# Exploring a nanobody interface, substitution by substitution

The target is a colicin immunity domain-containing protein from Natrialbaceae.

Target sequence: MTEQPVLSKYQEMIRGYLEGEISAPEFSLNYLQEFKGETMTMSDNTYDILQDLFRKADAYCEDPELREKTSDGIGEAELRKAAIDASNKLDRRLEEIE

Starting nanobody, numbered sequentially like the target: QVQLVESGGGLVQAGGSLRLSCAASGYTSNIYAMGWFRQAPGKEREGVAAMKLFTGRPLYADSVKGRFTISRDKGKNTVYLQMDSLKPEDTATYYCAASSLTGRYGTESHWGQGTQVTVSS

All structures and binding changes here are computed predictions, untested by experiment.

## 1. L59E/L101D

Q: What happens when leucines in CDR2 and CDR3 become acidic?

A: L59E/L101D is predicted to bind far more weakly, so the starting nanobody remains the working design. L59 lies against target C61, L66, T70, D72 and G73, and L101 against target E26 and L29. The candidate has no reliable pose, plausibly because it trades hydrophobic packing for negative charge near target acids.

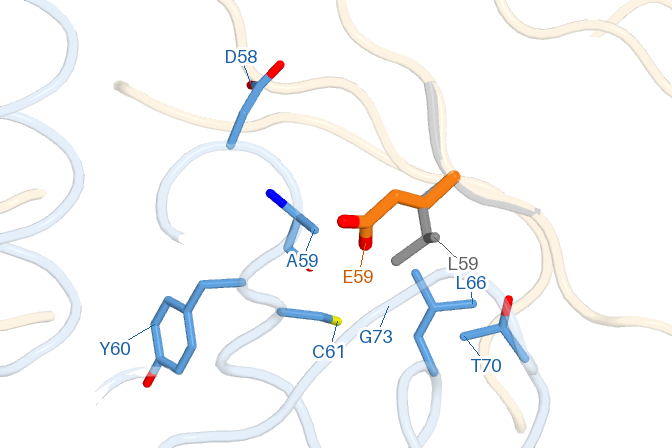
L59E overlaid on the earlier pose near target C61, L66 and T70, with the old side chain gray, the new orange and the target blue. Only one of the repeated predictions is pictured each time, with dashes for its possible hydrogen bonds; the text counts only contacts that most of the models share.

## 2. F54L/S99Y/Y105L

Q: What if two aromatics become leucines and a CDR3 serine becomes tyrosine?

A: F54L/S99Y/Y105L comes out ahead in the prediction and becomes the working design. L54 keeps the contacts with target L32, Q33 and K36 and adds L29. Where S99 only grazed the target, Y99 packs against its D63 and hydrogen-bonds to it. These gains may outweigh reduced packing at binder position 105 and a lost R57 salt bridge, though no substitution is isolated.

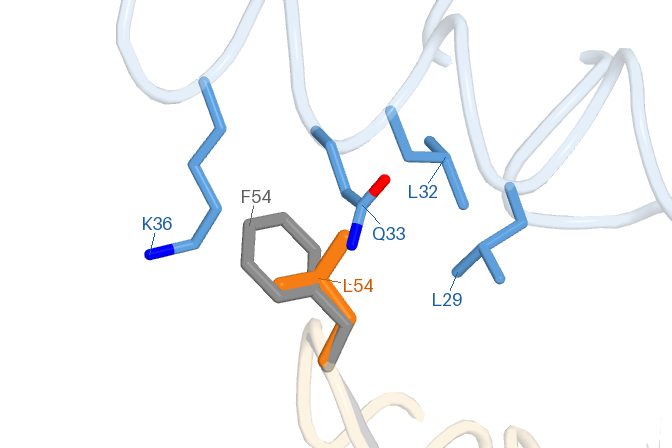
F54L beside target L29, L32, Q33 and K36.

## 3. L54R/L101G

Q: How do arginine and glycine fare in place of two interface leucines?

A: L54R/L101G is far inferior by the score and is dropped. Both leucines contact target L29, and the candidate cannot be placed confidently. Glycine removes a packing side chain, while arginine may be repelled by target K36.

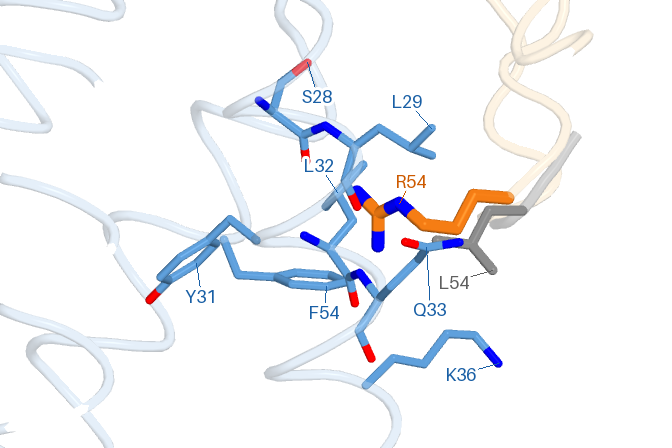
L54R overlaid on the earlier pose near target L29, L32, Q33 and K36.

## 4. Y32F/K52M

Q: What if CDR1 and CDR2 each give up a polar tip?

A: Y32F/K52M falls far behind in the prediction and is discarded. Y32 hydrogen-bonds to target E62, and K52 to the backbone of target A57 and Y60. Neither replacement can donate those bonds, which may explain why no convincing pose emerges.

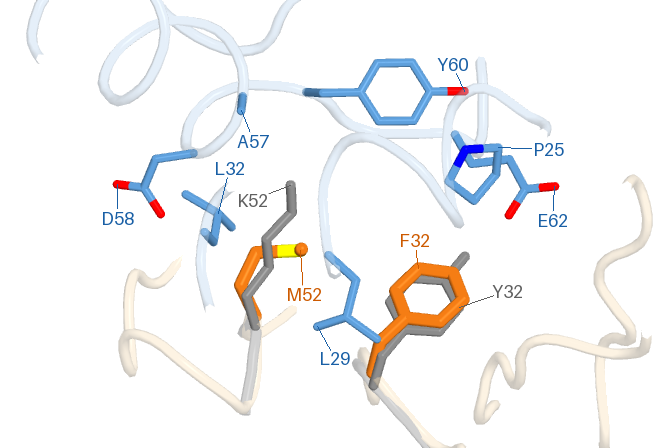
Y32F and K52M near target L29, A57, Y60 and E62.

## 5. R104K/G106R

Q: Does extra positive charge in CDR3 matter?

A: R104K/G106R is about level by the score, and the working design stays. K104 loses a backbone hydrogen bond to target S23 and only brushes E21 and E26. Binder position 106 makes no lasting contact either way, so the added charge seems to lack a partner.

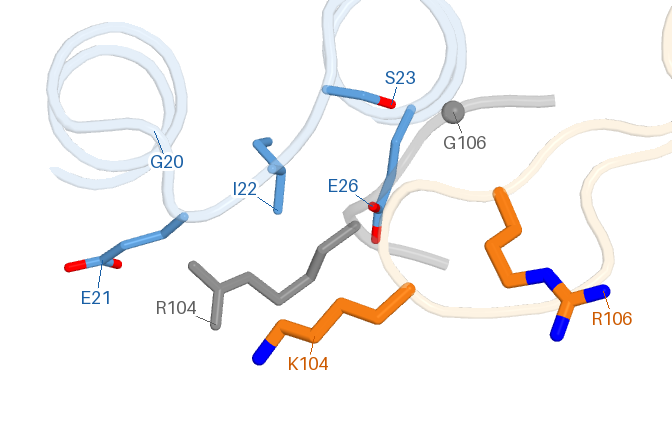
R104K and G106R with target E21, S23 and E26.

## 6. R57H/G106V

Q: What about histidine in CDR2 with valine in CDR3?

A: R57H/G106V leaves predicted binding essentially unchanged and is not kept. R57 lies against target D58 and A59, whereas H57 contacts D58 and hydrogen-bonds to it. V106 does not engage the target, and lost packing by binder L101 and T107 may offset the new bond.

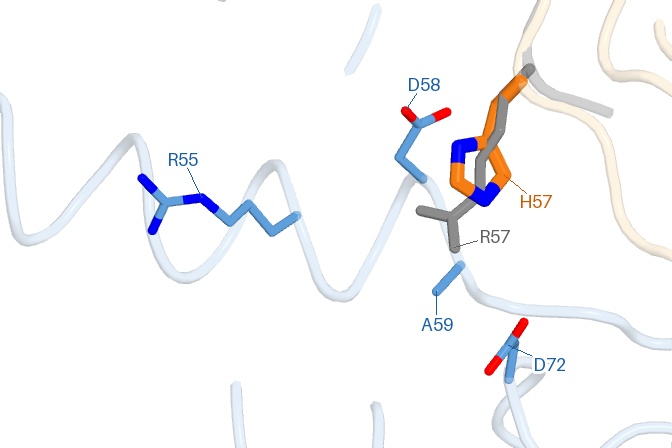
R57H beside target D58 and A59.

## 7. L54P/T55S/L59T

Q: How does CDR2 respond to three smaller residues?

A: L54P/T55S/L59T is predicted to bind far more weakly and is set aside. L54 and T55 both cover target L32, while L59 sits by target C61 and L66. No dependable pose remains, perhaps because the smaller side chains fill less space and proline constrains the loop.

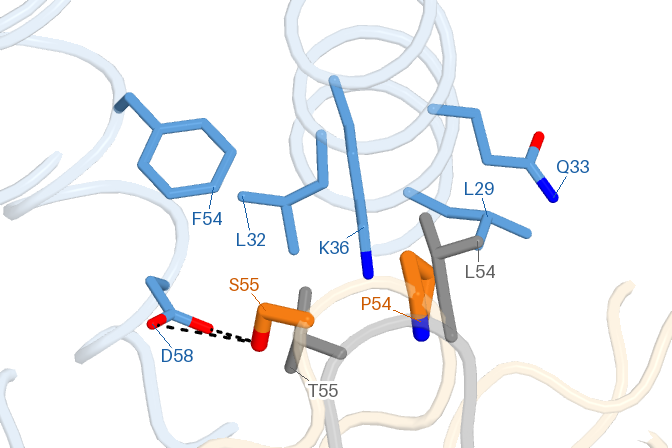
L54P and T55S near target L32, Q33, K36 and D58.

## 8. K52Y/T55R

Q: What do bulkier polar residues do in CDR2?

A: K52Y/T55R is far inferior by the score and is not adopted. K52 bonds to the target backbone and T55 to target D58. The larger replacements probably disturb that geometry, although the candidate's pose is too uncertain to show how.

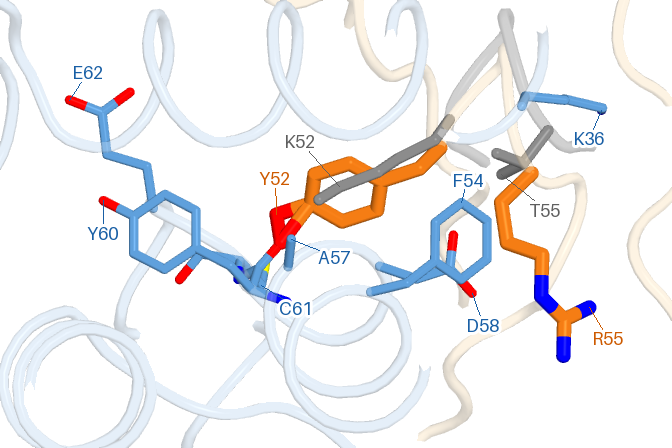
K52Y and T55R near target A57, D58 and Y60.

## 9. Y32F/Y99N

Q: What happens when tyrosines in CDR1 and CDR3 are replaced?

A: Y32F/Y99N comes out behind in the prediction, so both tyrosines stay. F32 still touches target L29 but cannot hydrogen-bond to E62, and the shorter N99 loses hold of target D63. This suggests that hydroxyls reaching these acids are useful.

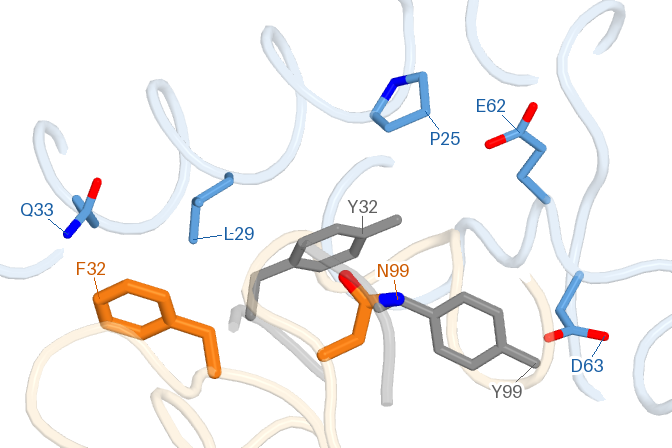
Y32F and Y99N with target L29, E62 and D63.

## 10. R57Y/S100A/G106S

Q: How does a CDR2 tyrosine combine with two small CDR3 changes?

A: R57Y/S100A/G106S is inferior by the score and is dropped. Y57 rests on target D58 and A59 as arginine did, and neither CDR3 position holds a contact before or after. Binder G47 loses its backbone hydrogen bond to target E65, but the contacts offer no clear cause.

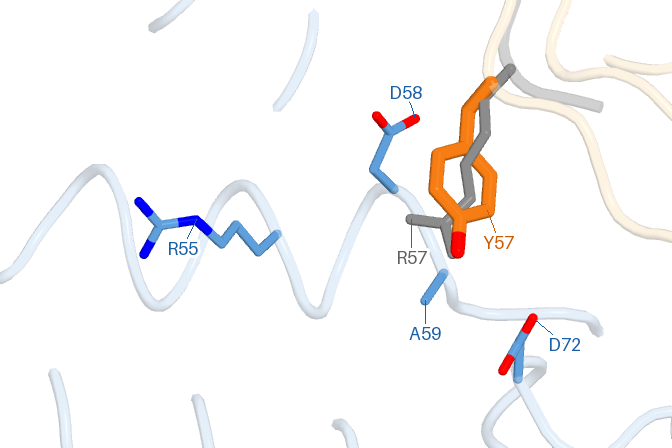
R57Y beside target D58 and A59.

## 11. L59G/Y99T

Q: What if binder positions 59 and 99 both shrink?

A: L59G/Y99T lands far behind in the prediction and is discarded. Glycine removes the side chain nestled by target C61 and L66, and threonine is probably too short to reach target D63. Losing both could explain the lack of a credible pose.

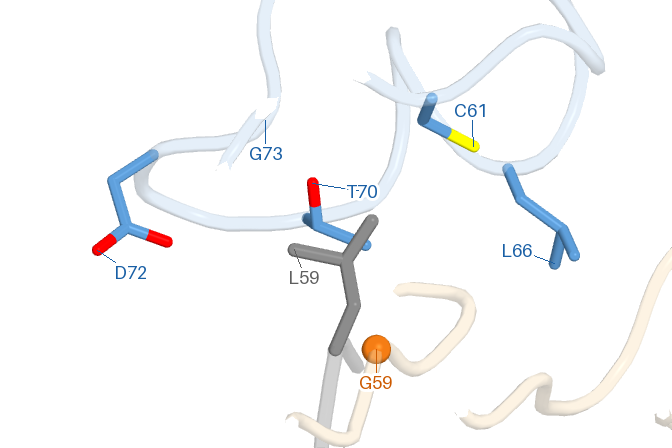
L59G among target C61, L66, T70, D72 and G73.

## 12. P58T/S109K

Q: What comes of changing two residues without stable target contacts?

A: P58T/S109K is predicted to bind more tightly and becomes the working design. In CDR3, K109 forms salt bridges with target D63 and E65, a likely benefit on this acidic patch. T58 still makes no steady contact, though replacing proline could help by altering CDR2's shape.

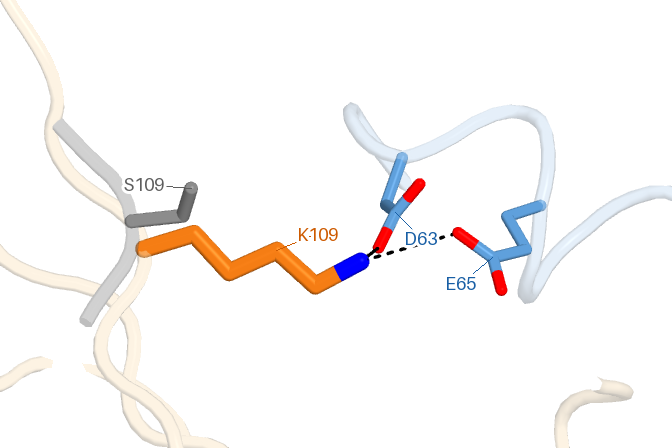
S109K with target D63 and E65.

## 13. T55S/L105F

Q: What if CDR2 sheds a methyl group while CDR3 takes on a ring?

A: T55S/L105F is predicted to bind more weakly and is not kept. S55 preserves the hydrogen bond to target D58 but loses threonine's packing against L32 and D58. F105 adds a contact with target E21, while binder L101 loses target E26. The lost packing may matter more than the gain.

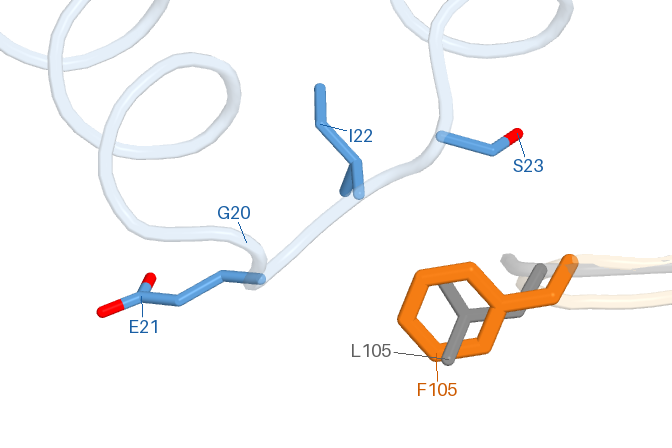
L105F beside target E21, I22 and S23.

## 14. A50W/R104Y

Q: How do new aromatics in CDR2 and CDR3 fare?

A: A50W/R104Y roughly ties in the prediction, leaving the working design in place. W50 keeps alanine's contact with target L66 and adds C61, while Y104 gives up a glancing contact with target E26. Binder position 50 appears to have room for a ring, without evident benefit.

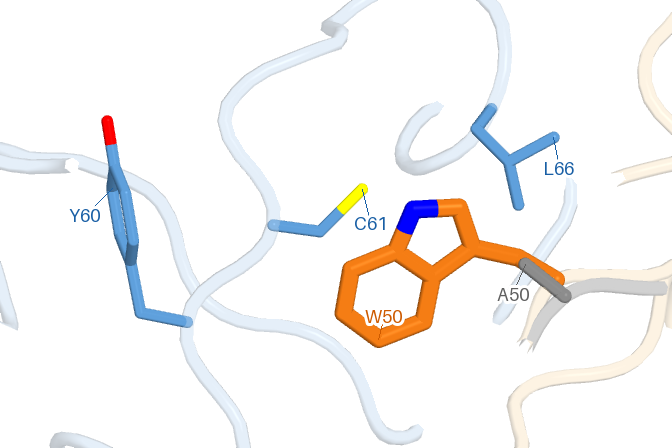
A50W near target Y60, C61 and L66.

## 15. K52Y/L54F

Q: What about aromatics at CDR2 positions 52 and 54?

A: K52Y/L54F is far inferior by the score and is set aside. Y52 loses lysine's hydrogen bonds to the backbone of target A57, D58 and Y60, and F54 only skims target L29 and Q33. Since F54 packed against the target in the starting design, losing lysine is the likelier cause.

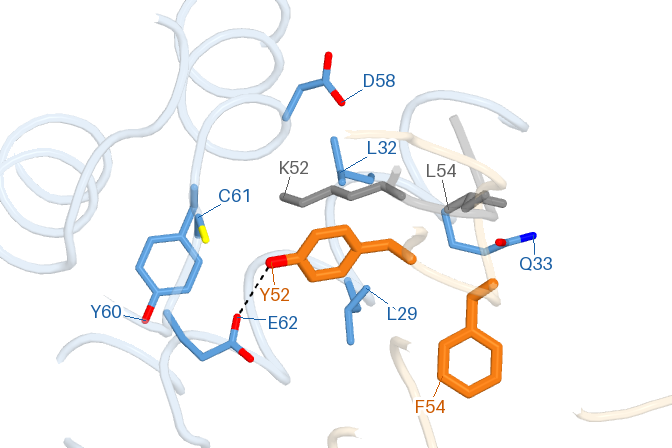
K52Y and L54F near target L29, Q33, D58 and Y60.

## 16. Y32R/L54H/L101I

Q: What happens with one substitution in each CDR?

A: Y32R/L54H/L101I is predicted to bind far more weakly and is dropped. R32 replaces the hydrogen bond to target E62 with a salt bridge. H54 touches target L29 and bonds through its backbone to K36 but leaves L32 and Q33, and I101 loses target E26. The new charge pair apparently cannot offset the altered packing.

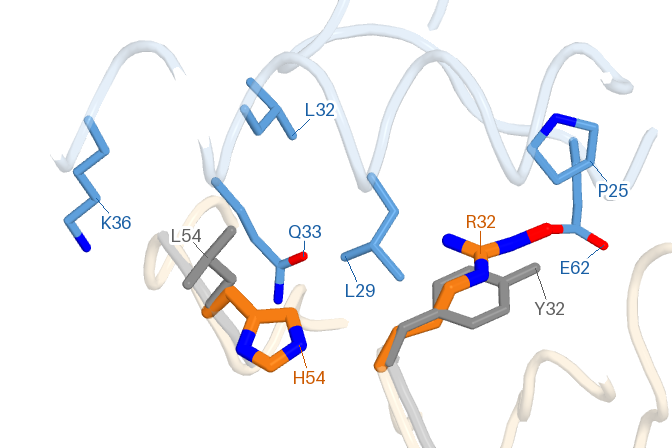
Y32R and L54H near target L29, L32, K36 and E62.

## 17. A50Y/L54T

Q: What if one CDR2 side chain grows and another shrinks?

A: A50Y/L54T is about even by the score and is not adopted. Y50 adds contact with target C61 and a hydrogen bond to E62, while binder T107 loses its own bond to that acid. T54 leaves target L32 but touches L29 and Q33, and its backbone bonds to K36. Gains and losses may cancel.

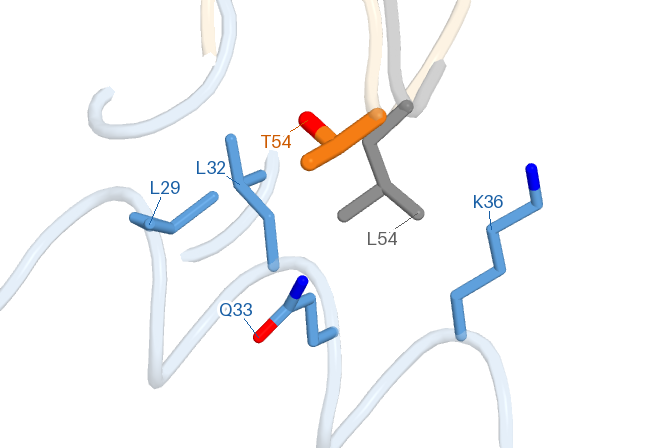
L54T beside target L29, L32, Q33 and K36.

## 18. A33E/R57Y

Q: How does tyrosine at binder position 57 pair with a CDR1 glutamate?

A: A33E/R57Y is superior by the score and becomes the working design. Y57 keeps the packing against target D58 and A59 but loses arginine's salt bridge to D58 and hydrogen bond to D72. E33, replacing an alanine without contacts, sits near the like-charged target E62. These changes do not explain the improvement. Shifts elsewhere may contribute, as binder G47 regains its backbone bond to target E65 and binder K52 meets target L32.

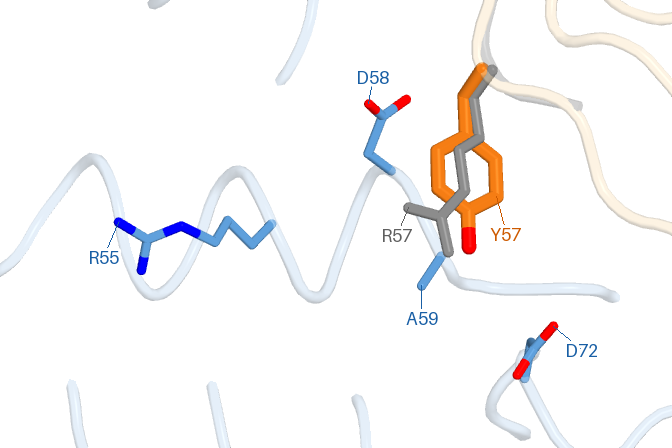
R57Y with target D58, A59 and D72.

## 19. A50E/T55V/G103M

Q: What do glutamate and valine in CDR2 do alongside methionine in CDR3?

A: A50E/T55V/G103M comes out far behind in the prediction and is discarded. A50 and G103 only graze the target, whereas T55 hydrogen-bonds to its D58. Valine cannot make that bond, and glutamate would put charge near the hydrophobic target L66. With no trustworthy pose, both explanations are tentative.

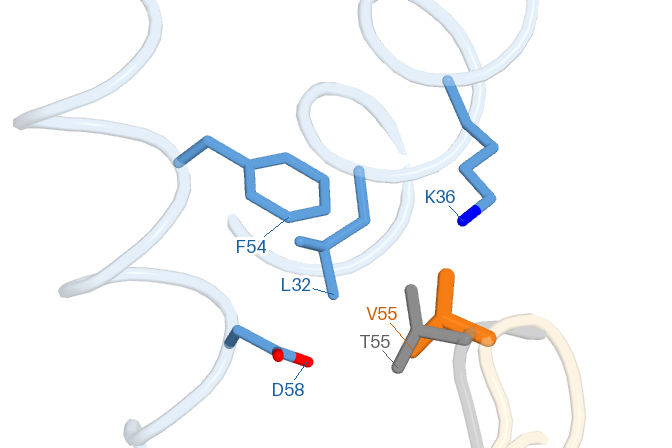
T55V near target L32, K36, F54 and D58.

## What this target wants

The best design is candidate 18, which carries A33E/F54L/R57Y/P58T/S99Y/Y105L/S109K. It is predicted to bind far more tightly than the start, with a confidently modelled interface.

Final sequence: QVQLVESGGGLVQAGGSLRLSCAASGYTSNIYEMGWFRQAPGKEREGVAAMKLLTGYTLYADSVKGRFTISRDKGKNTVYLQMDSLKPEDTATYYCAAYSLTGRLGTEKHWGQGTQVTVSS

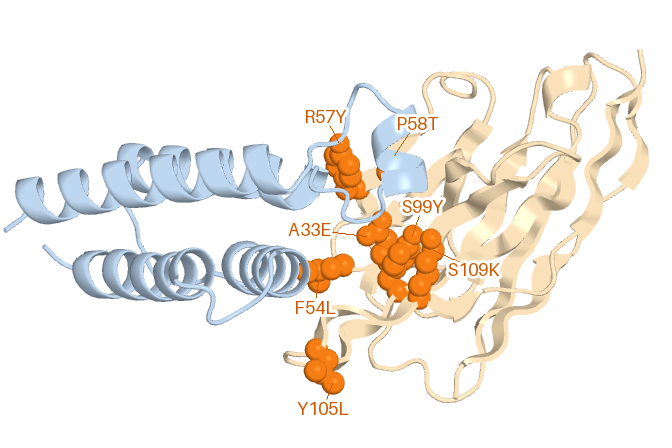
The final complex, with the target pale blue, the binder pale orange and side chains that differ from the start as orange spheres.

The predictions favor a CDR2 that combines close packing with well-placed hydrogen bonds. K52 donates to the target backbone, T55 offers a hydroxyl to target D58 while packing against L32, and L59 supplies hydrophobic bulk by target C61 and L66. Leucines at binder positions 54 and 101 suit the target's helical face from E26 to K36, although T54 is tolerated alongside Y50.

Around target E62, D63 and E65, the predictions favor hydrogen-bond donors and positive charge, supplied by binder Y32, Y99, T107, K109 and R45. The framework also pairs E46 with target K69, and K65 with target D72. Binder positions 50, 57, 104 and 106 are more permissive, but context matters: R57Y appears in both a gain and a loss.

The changes to avoid, by these predictions, are replacing binder K52 or T55, shrinking or charging L59 and L101, putting arginine or proline at 54, and giving up the tyrosines at 32 and 99. Every candidate combines substitutions, so each of these preferences remains an inference.